Mutating a minibinder against a glutathione S-transferase-like protein

The target is a glutathione S-transferase-like protein from Gammaproteobacteria.

Target sequence: MSNLFQNLTTQSVTLYYSPTCGYCYRVLNAIEAMNLKIATENIRFNNEARVELYKGGGKTQVPALRIKDAEGKIHWMYESLDIIEFLETQFTSPTA

Starting binder sequence: SNAFFDFSGFSDREIDAVDAIVYAGVEYGYTKERIRRLLRRRGFSPEKQDFVVRFYENVLKLKQ

In silico complex, binder last:
Amino acid sequence: MSNLFQNLTTQSVTLYYSPTCGYCYRVLNAIEAMNLKIATENIRFNNEARVELYKGGGKTQVPALRIKDAEGKIHWMYESLDIIEFLETQFTSPTA
Amino acid sequence: SNAFFDFSGFSDREIDAVDAIVYAGVEYGYTKERIRRLLRRRGFSPEKQDFVVRFYENVLKLKQ
């Protein structure tokens, strides 16, 4: 099964979240269930992460996934269910 | 062990309300009793009130 971002590793992505955001825990729970080790940034405690998120999308909406592609270009994905589907497609093994 | 809070029993409208209440609680220092009262006024069941109060307690620990 091919994917849109070939050769990504879990080190290519970072989840931006807030501890007050219930939608963020939907993603965090899915990451745990997939047994993935994904970097996170708590935008409530990290102003630089919050500024980067704002520059990427014009708003500080969370959850957000920062994706660095193979060419070093940064992409931002929003919406908890879309993020979960992306992570599952990219980082879990399909049935052979 | 880390406690992950599972909102699967909540509608998106309910999550929106919880997010707003918890955010205000952190910003303005609401007591757990005030959080529960706000949830009750929004029609949350006692079980959901208990869940959100535990969530709020965890958020407060992360703030510190």

All structures and binding outcomes here are computed predictions, and none has been measured.

Step 1. What happens to binding when the binder's Glu27, which forms a salt bridge from helix 1 to target Arg44, is mutated to Leu?

Prediction: Binding probably deteriorates, so the starting design remains the parent sequence, the best so far on which each step builds. The variant has no reliable placement on the target, plausibly because uncharged leucine cannot pair with the arginine.

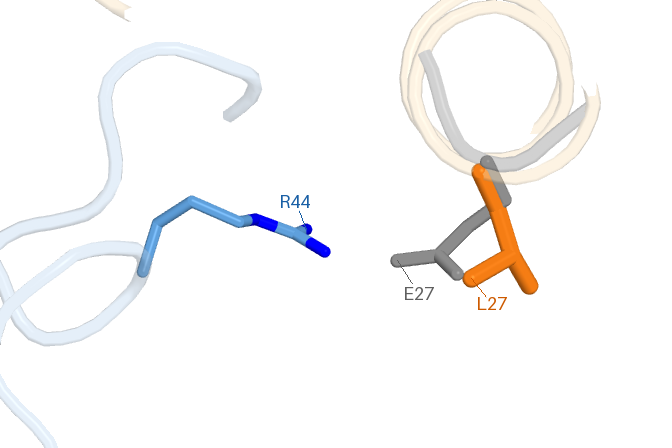
Glu27 to Leu beside target Arg44, with the old side chain in gray, the new one in orange and the target's residues in blue. Only one of the repeated predictions is pictured each time, with dashes for its possible hydrogen bonds; some don't hold up in repeat predictions, and the text doesn't count them.

Step 2. The binder's loop residue Phe7 rests against target Gly22 and Tyr25. Does Phe7 to Ile make the binder stick better?

Prediction: No, it is expected to make binding worse, and the mutation is left behind. The modelled docking becomes uncertain. A flat phenyl ring may cover the surface over the glycine better than a short, branched side chain.

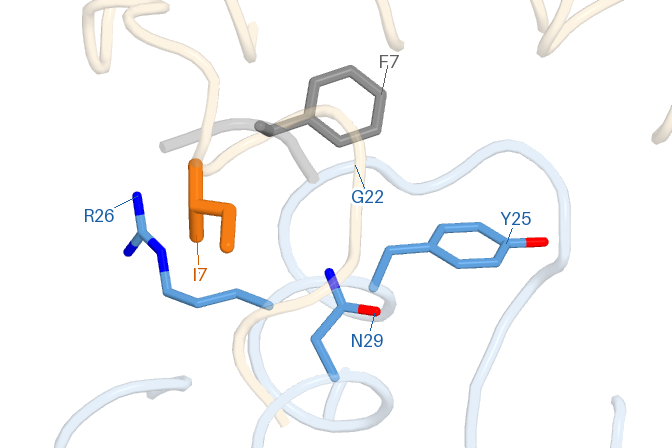
Phe7 to Ile, overlaid on the parent's pose, with target Gly22, Tyr25, Arg26 and Asn29.

Step 3. Asp12, in binder helix 1, lies against target Tyr23, shares a backbone hydrogen bond with it and forms a salt bridge with target Arg26. Does Asp12 to Trp favour or disfavour binding?

Prediction: It disfavours binding, and Asp12 stays. No dependable complex emerges. Tryptophan removes the charge that pairs with the arginine and may also be too bulky here.

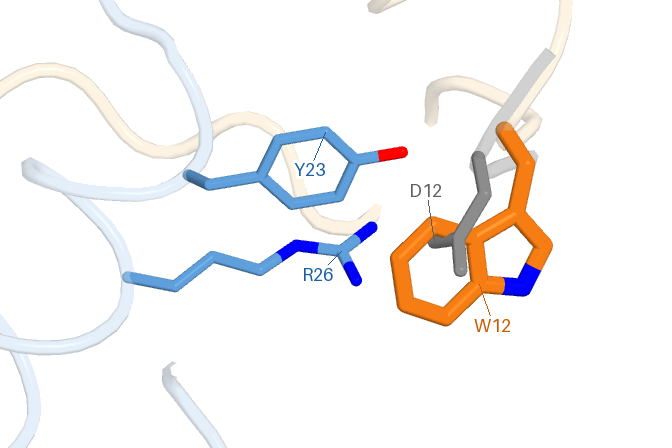
Asp12 to Trp with target Tyr23 and Arg26.

Step 4. The binder's loop residue Asp6 only grazes target Asn29. Would you keep the Asp6 to Met variant or drop it?

Prediction: Drop it; predicted binding suffers. The binder's position becomes unclear, which the loss of so faint a contact does not explain.

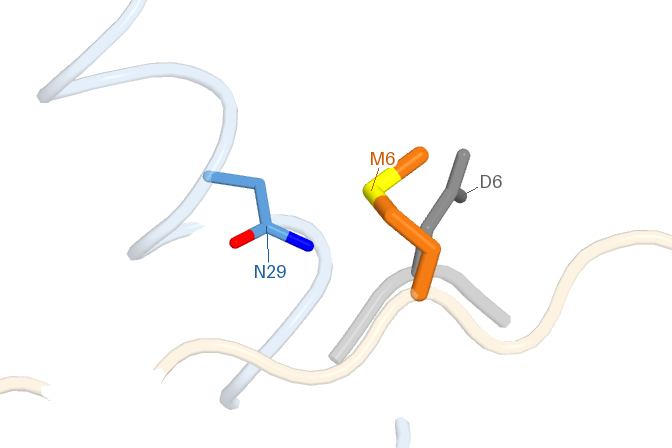
Asp6 to Met near target Asn29.

Step 5. Binder Asp19, in helix 1, touches target Cys21 and hydrogen-bonds to the backbone of target Gly22, while binder Val59, in helix 3, meets target Thr20. What happens with Asp19 to Asn and Val59 to Ala together?

Prediction: Binding probably improves greatly, and both mutations enter the parent sequence. Asn19 keeps the aspartate's contacts, and Ala59 sits against target Pro19. Binder Phe55 gains target Pro19 and Cys21, and binder Phe5 gains target Tyr25, though binder Val26 loses target Arg44. A neutral amide may be easier to bury, and alanine may let helix 3 settle closer, but neither mutation can be credited alone.

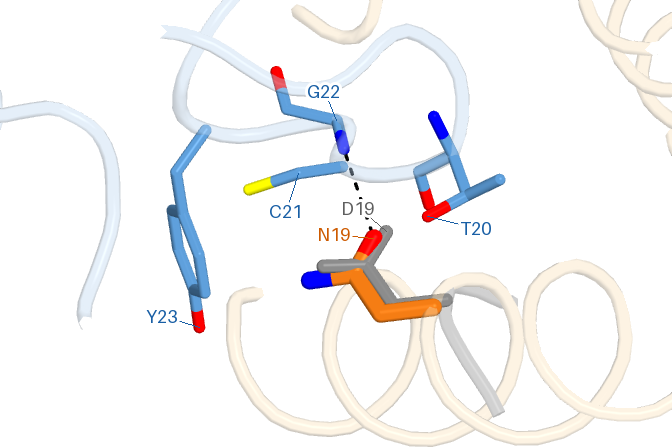
Asp19 to Asn with target Thr20, Cys21, Gly22 and Tyr23.

Step 6. Asn58, in binder helix 3, brushes target Tyr25. Does Asn58 to Glu give a better hold on the target?

Prediction: No, modelled binding gets worse, so Asn58 is retained. Glutamate finds no lasting contact with the target, and may bring an unpaired charge to the edge of the interface.

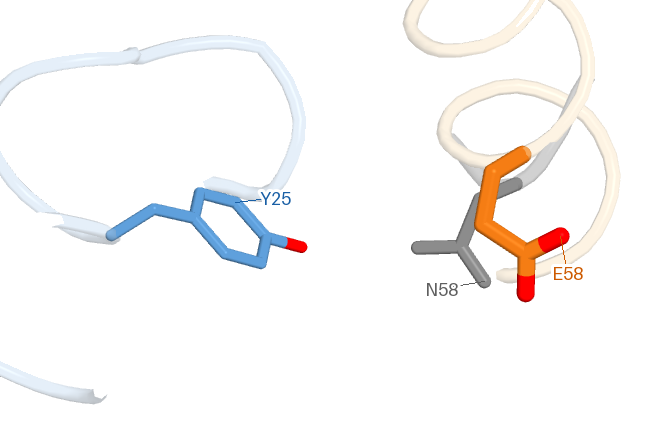
Asn58 to Glu near target Tyr25.

Step 7. Does Phe7 to Gln, replacing the binder loop's ring over target Gly22 and Tyr25, favour or disfavour binding?

Prediction: It strongly disfavours binding and is not carried forward. The variant cannot be placed with confidence. A flexible, polar amide is probably a poor substitute for a hydrophobic ring on this patch.

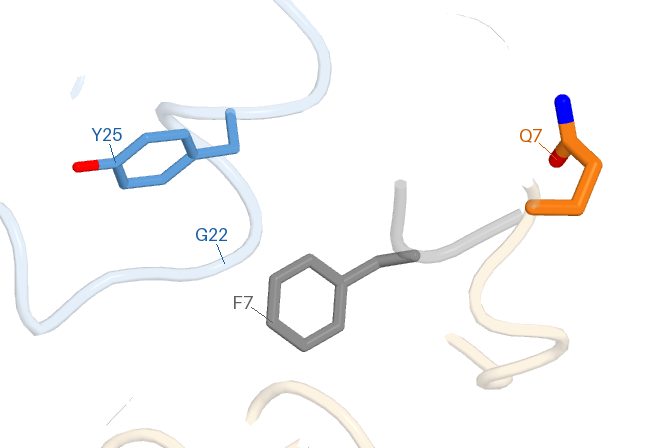
Phe7 to Gln, overlaid on the parent's pose, with target Gly22 and Tyr25.

Step 8. Phe55, in binder helix 3, nestles among target Pro19, Thr20, Cys21 and Tyr25, and the binder's loop residue Lys63 leans on target Phe45. Would you keep or drop Phe55 to Tyr with Lys63 to Tyr?

Prediction: Drop the pair; computed binding suffers badly. No trustworthy bound arrangement appears. The added hydroxyl at position 55 may be hard to bury, although the lysine replacement could also be responsible.

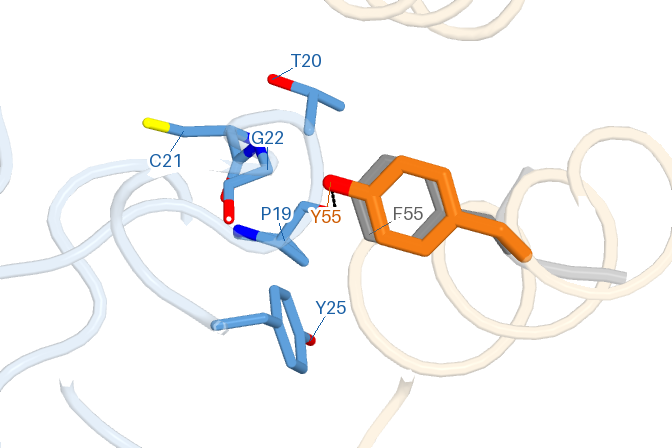
Phe55 to Tyr with target Pro19, Thr20, Cys21, Gly22 and Tyr25.

Step 9. What happens to binding when the binder carries Ala3 to His, at a loop position that touches target Glu32?

Prediction: Binding probably stays level, and the parent sequence keeps Ala3. Histidine only skims the glutamate, which suggests that this contact contributes little.

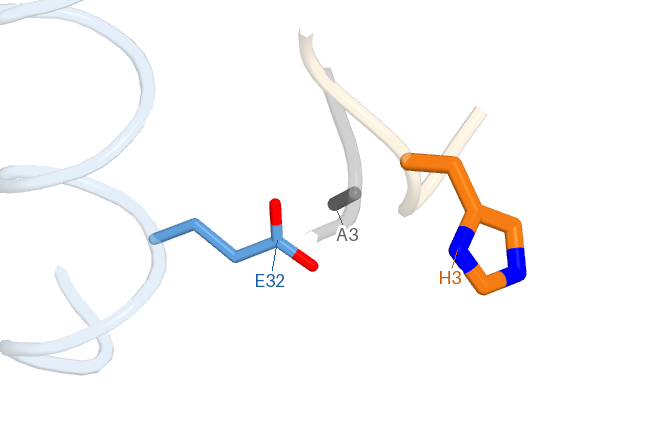
Ala3 to His near target Glu32.

Step 10. In binder helix 1, Ile15 presses against target Gly22 and Tyr23, and Asp16 touches and hydrogen-bonds to that same tyrosine. Do Ile15 to Leu and Asp16 to Tyr make the binder stick better?

Prediction: No, they are expected to make binding much worse, and both are discarded. The binding geometry is left unresolved. Leucine's different branching, the loss of aspartate's hydrogen bond or crowding by the new ring could each contribute.

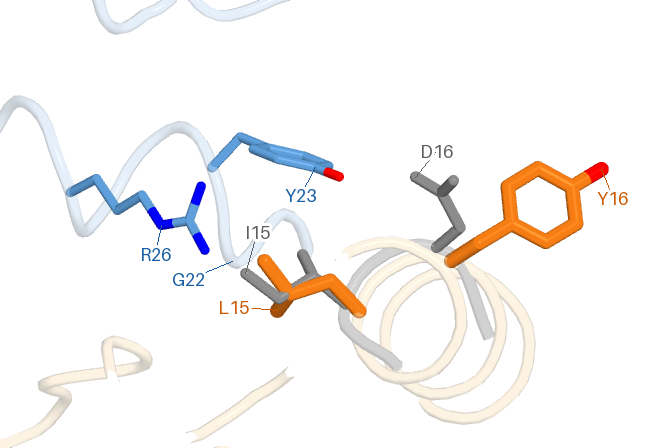
Ile15 to Leu and Asp16 to Tyr with target Gly22, Tyr23 and Arg26.

Step 11. Does Phe7 to Tyr, which adds a hydroxyl to the binder loop's ring against target Gly22 and Tyr25, favour or disfavour binding?

Prediction: It disfavours binding, so Phe7 remains. The tyrosine still covers target Gly22 but loses target Tyr25. Together with the isoleucine and glutamine results, this suggests that the site prefers a side chain both aromatic and nonpolar.

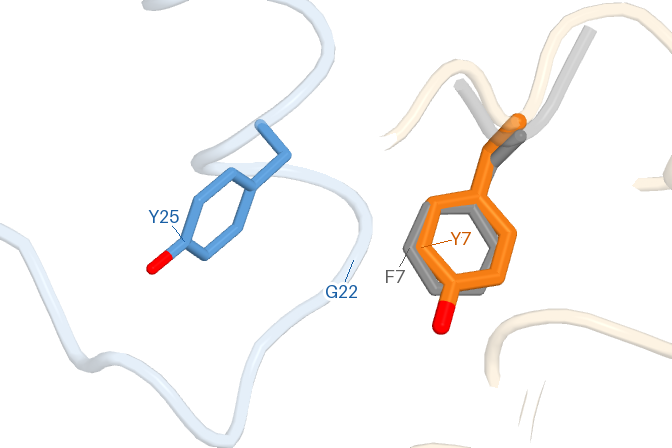
Phe7 to Tyr with target Gly22 and Tyr25.

Step 12. Val22, in binder helix 1, sits against target Thr20. Would you keep Val22 to Leu or drop it?

Prediction: Either way; predicted binding hardly shifts, and the parent sequence retains valine. Leucine meets the same threonine, so there seems to be room for a larger aliphatic side chain but no reward for it.

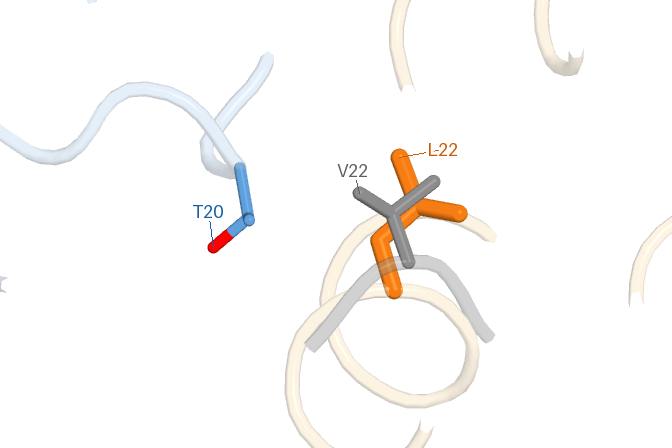
Val22 to Leu beside target Thr20.

Step 13. The binder's loop residue Thr31 makes no consistent contact with the target. What happens to binding with Thr31 to Ser?

Prediction: Binding probably stays level, and the mutation is not adopted. Serine does not engage the target either, as might be expected of a conservative change away from the interface.

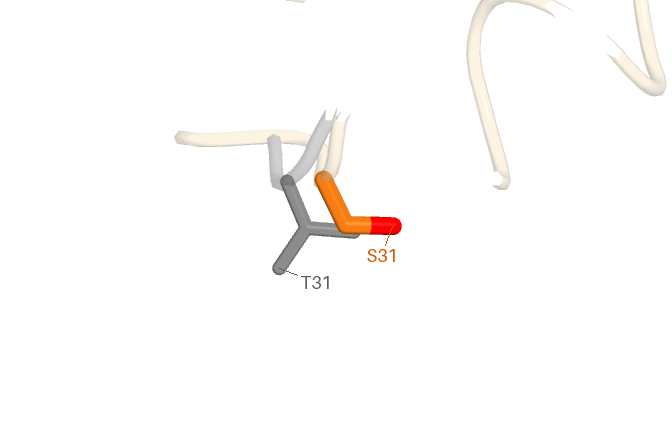
Thr31 to Ser, with no target residue close enough to be drawn.

Step 14. Binder Glu27, in helix 1, pairs with target Arg44, and binder Phe55, in helix 3, contacts target Pro19, Thr20, Cys21 and Tyr25. Do Glu27 to Arg and Phe55 to Leu tighten binding?

Prediction: No, modelled binding is far worse, and neither is kept. No convincing docked structure results. The new arginine may repel target Arg44, and leucine may underfill the ring's space, but the two effects cannot be separated.

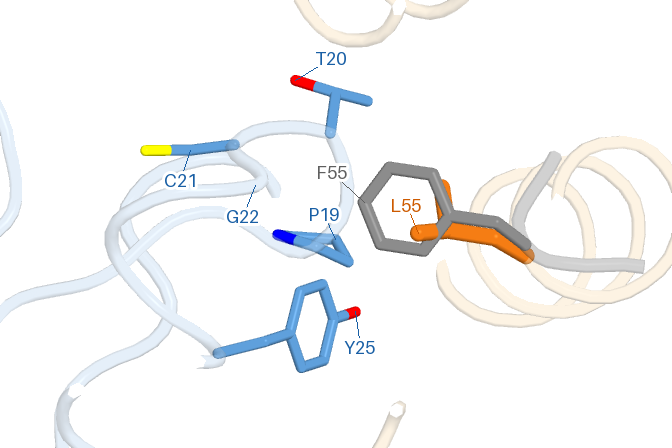
Phe55 to Leu with target Pro19, Thr20, Cys21, Gly22 and Tyr25.

Step 15. The binder's own Tyr23, in helix 1, makes only glancing contact with target Thr20. Does Tyr23 to Asp favour or disfavour binding?

Prediction: It strongly favours binding and joins the parent sequence. Asp23 hydrogen-bonds to target Thr20 and forms a salt bridge with target Arg44. Elsewhere, binder Asn58 gains a hydrogen bond to target Tyr25, while binder Leu62 loses touch with target Phe45. The likely benefit is that one short carboxylate serves both the threonine and the arginine, where the ring did little.

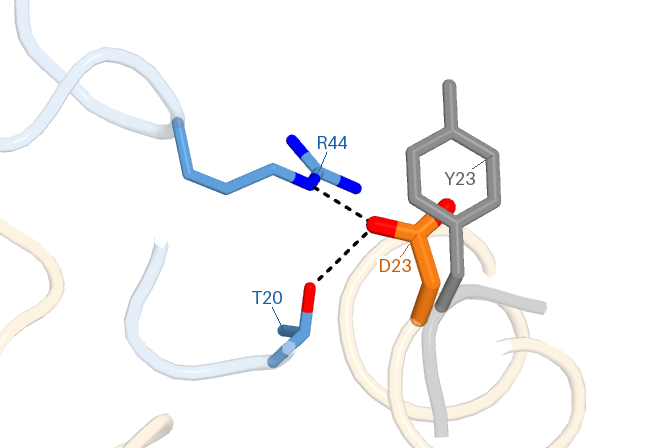
Binder Tyr23 to Asp with target Thr20 and Arg44.

Step 16. Asn19, in binder helix 1, touches target Cys21 and hydrogen-bonds to the backbone of target Gly22. Asn58, in binder helix 3, hydrogen-bonds to target Tyr25. Would you keep or drop Asn19 to Leu with Asn58 to Tyr?

Prediction: Drop them; binding is expected to suffer heavily. How the variant would sit on the target is uncertain. Leucine's side chain cannot hydrogen-bond, and tyrosine may be too large at position 58, so either or both could be to blame.

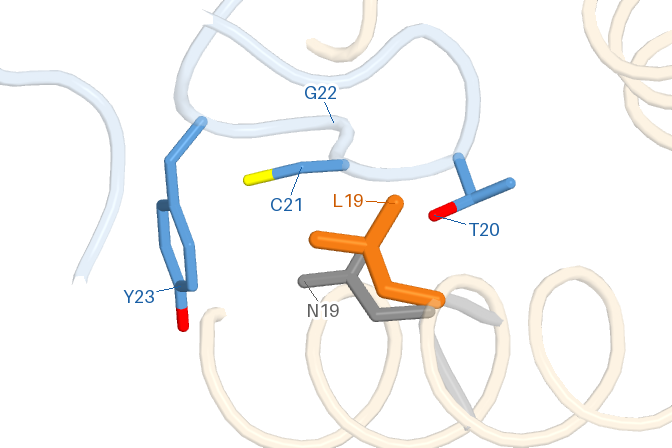
Asn19 to Leu, overlaid on the parent's pose, with target Thr20, Cys21, Gly22 and Tyr23.

Step 17. The binder's loop residue Phe4 lies against target Glu32, and its helix 1 residue Ile15 against target Gly22 and Tyr23. What happens with Phe4 to Arg and Ile15 to Ser?

Prediction: Binding probably deteriorates sharply, and the parent sequence is unchanged. Arg4 contacts target Asn29 and Glu32, forming a salt bridge with the latter, but Ser15 scarcely reaches target Tyr23. Binder Asp12 also loses its hold on target Tyr23 and Arg26. Removing the isoleucine may loosen this end of helix 1, though neither mutation is tested alone.

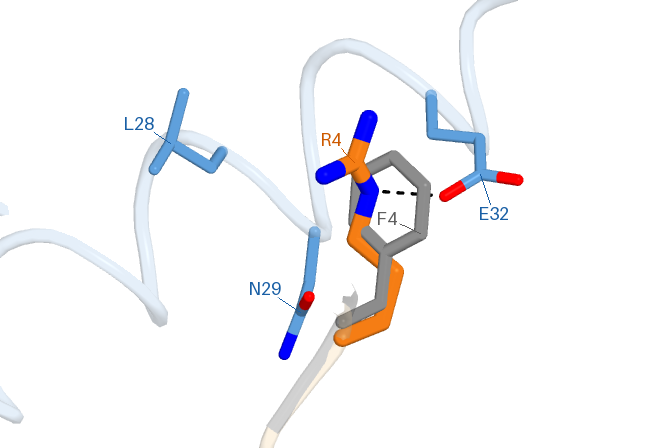
Phe4 to Arg with target Leu28, Asn29 and Glu32.

The best design overall comes from step 15 and carries Asp19 to Asn, Tyr23 to Asp and Val59 to Ala. Its interface is confidently modelled, and it is predicted to bind far better than the starting design.

Final binder sequence: SNAFFDFSGFSDREIDAVNAIVDAGVEYGYTKERIRRLLRRRGFSPEKQDFVVRFYENALKLKQ

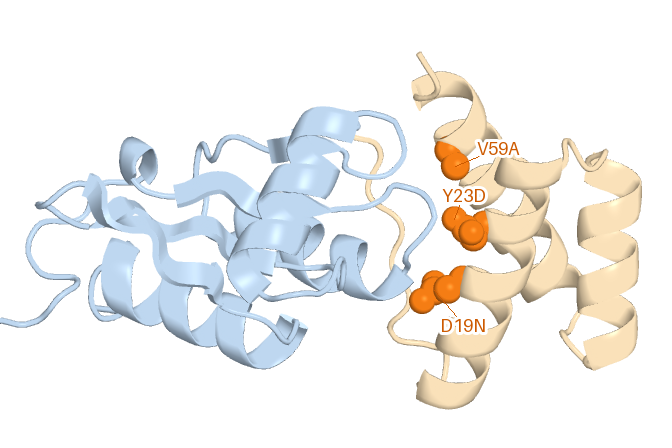
The whole final complex, with the target in pale blue, the binder in pale orange and the side chains that differ from the start as orange spheres.

What does this target want from a binder? The predictions favour close nonpolar packing around the target's stretch from Pro19 to Tyr25. Binder Phe7 covers target Gly22 and Tyr25, and fares better than isoleucine, glutamine or tyrosine. Binder Ile15 and Phe55 also look important, although they are changed only alongside other residues. A neutral amide at binder position 19, hydrogen-bonded to the target backbone, is favoured in combination with a small alanine at 59.

Around that core, the predictions favour acidic binder residues: Asp12 for target Arg26, Asp16 for target Tyr23, Asp23 for target Thr20 and Arg44, and Glu27 for Arg44 as well. Binder positions 3, 22 and 31 tolerate the substitutions tried. The predictions argue against trading those acids for hydrophobic or positive side chains, reshaping the nonpolar core or making it more polar, and putting methionine at binder position 6 or glutamate at 58.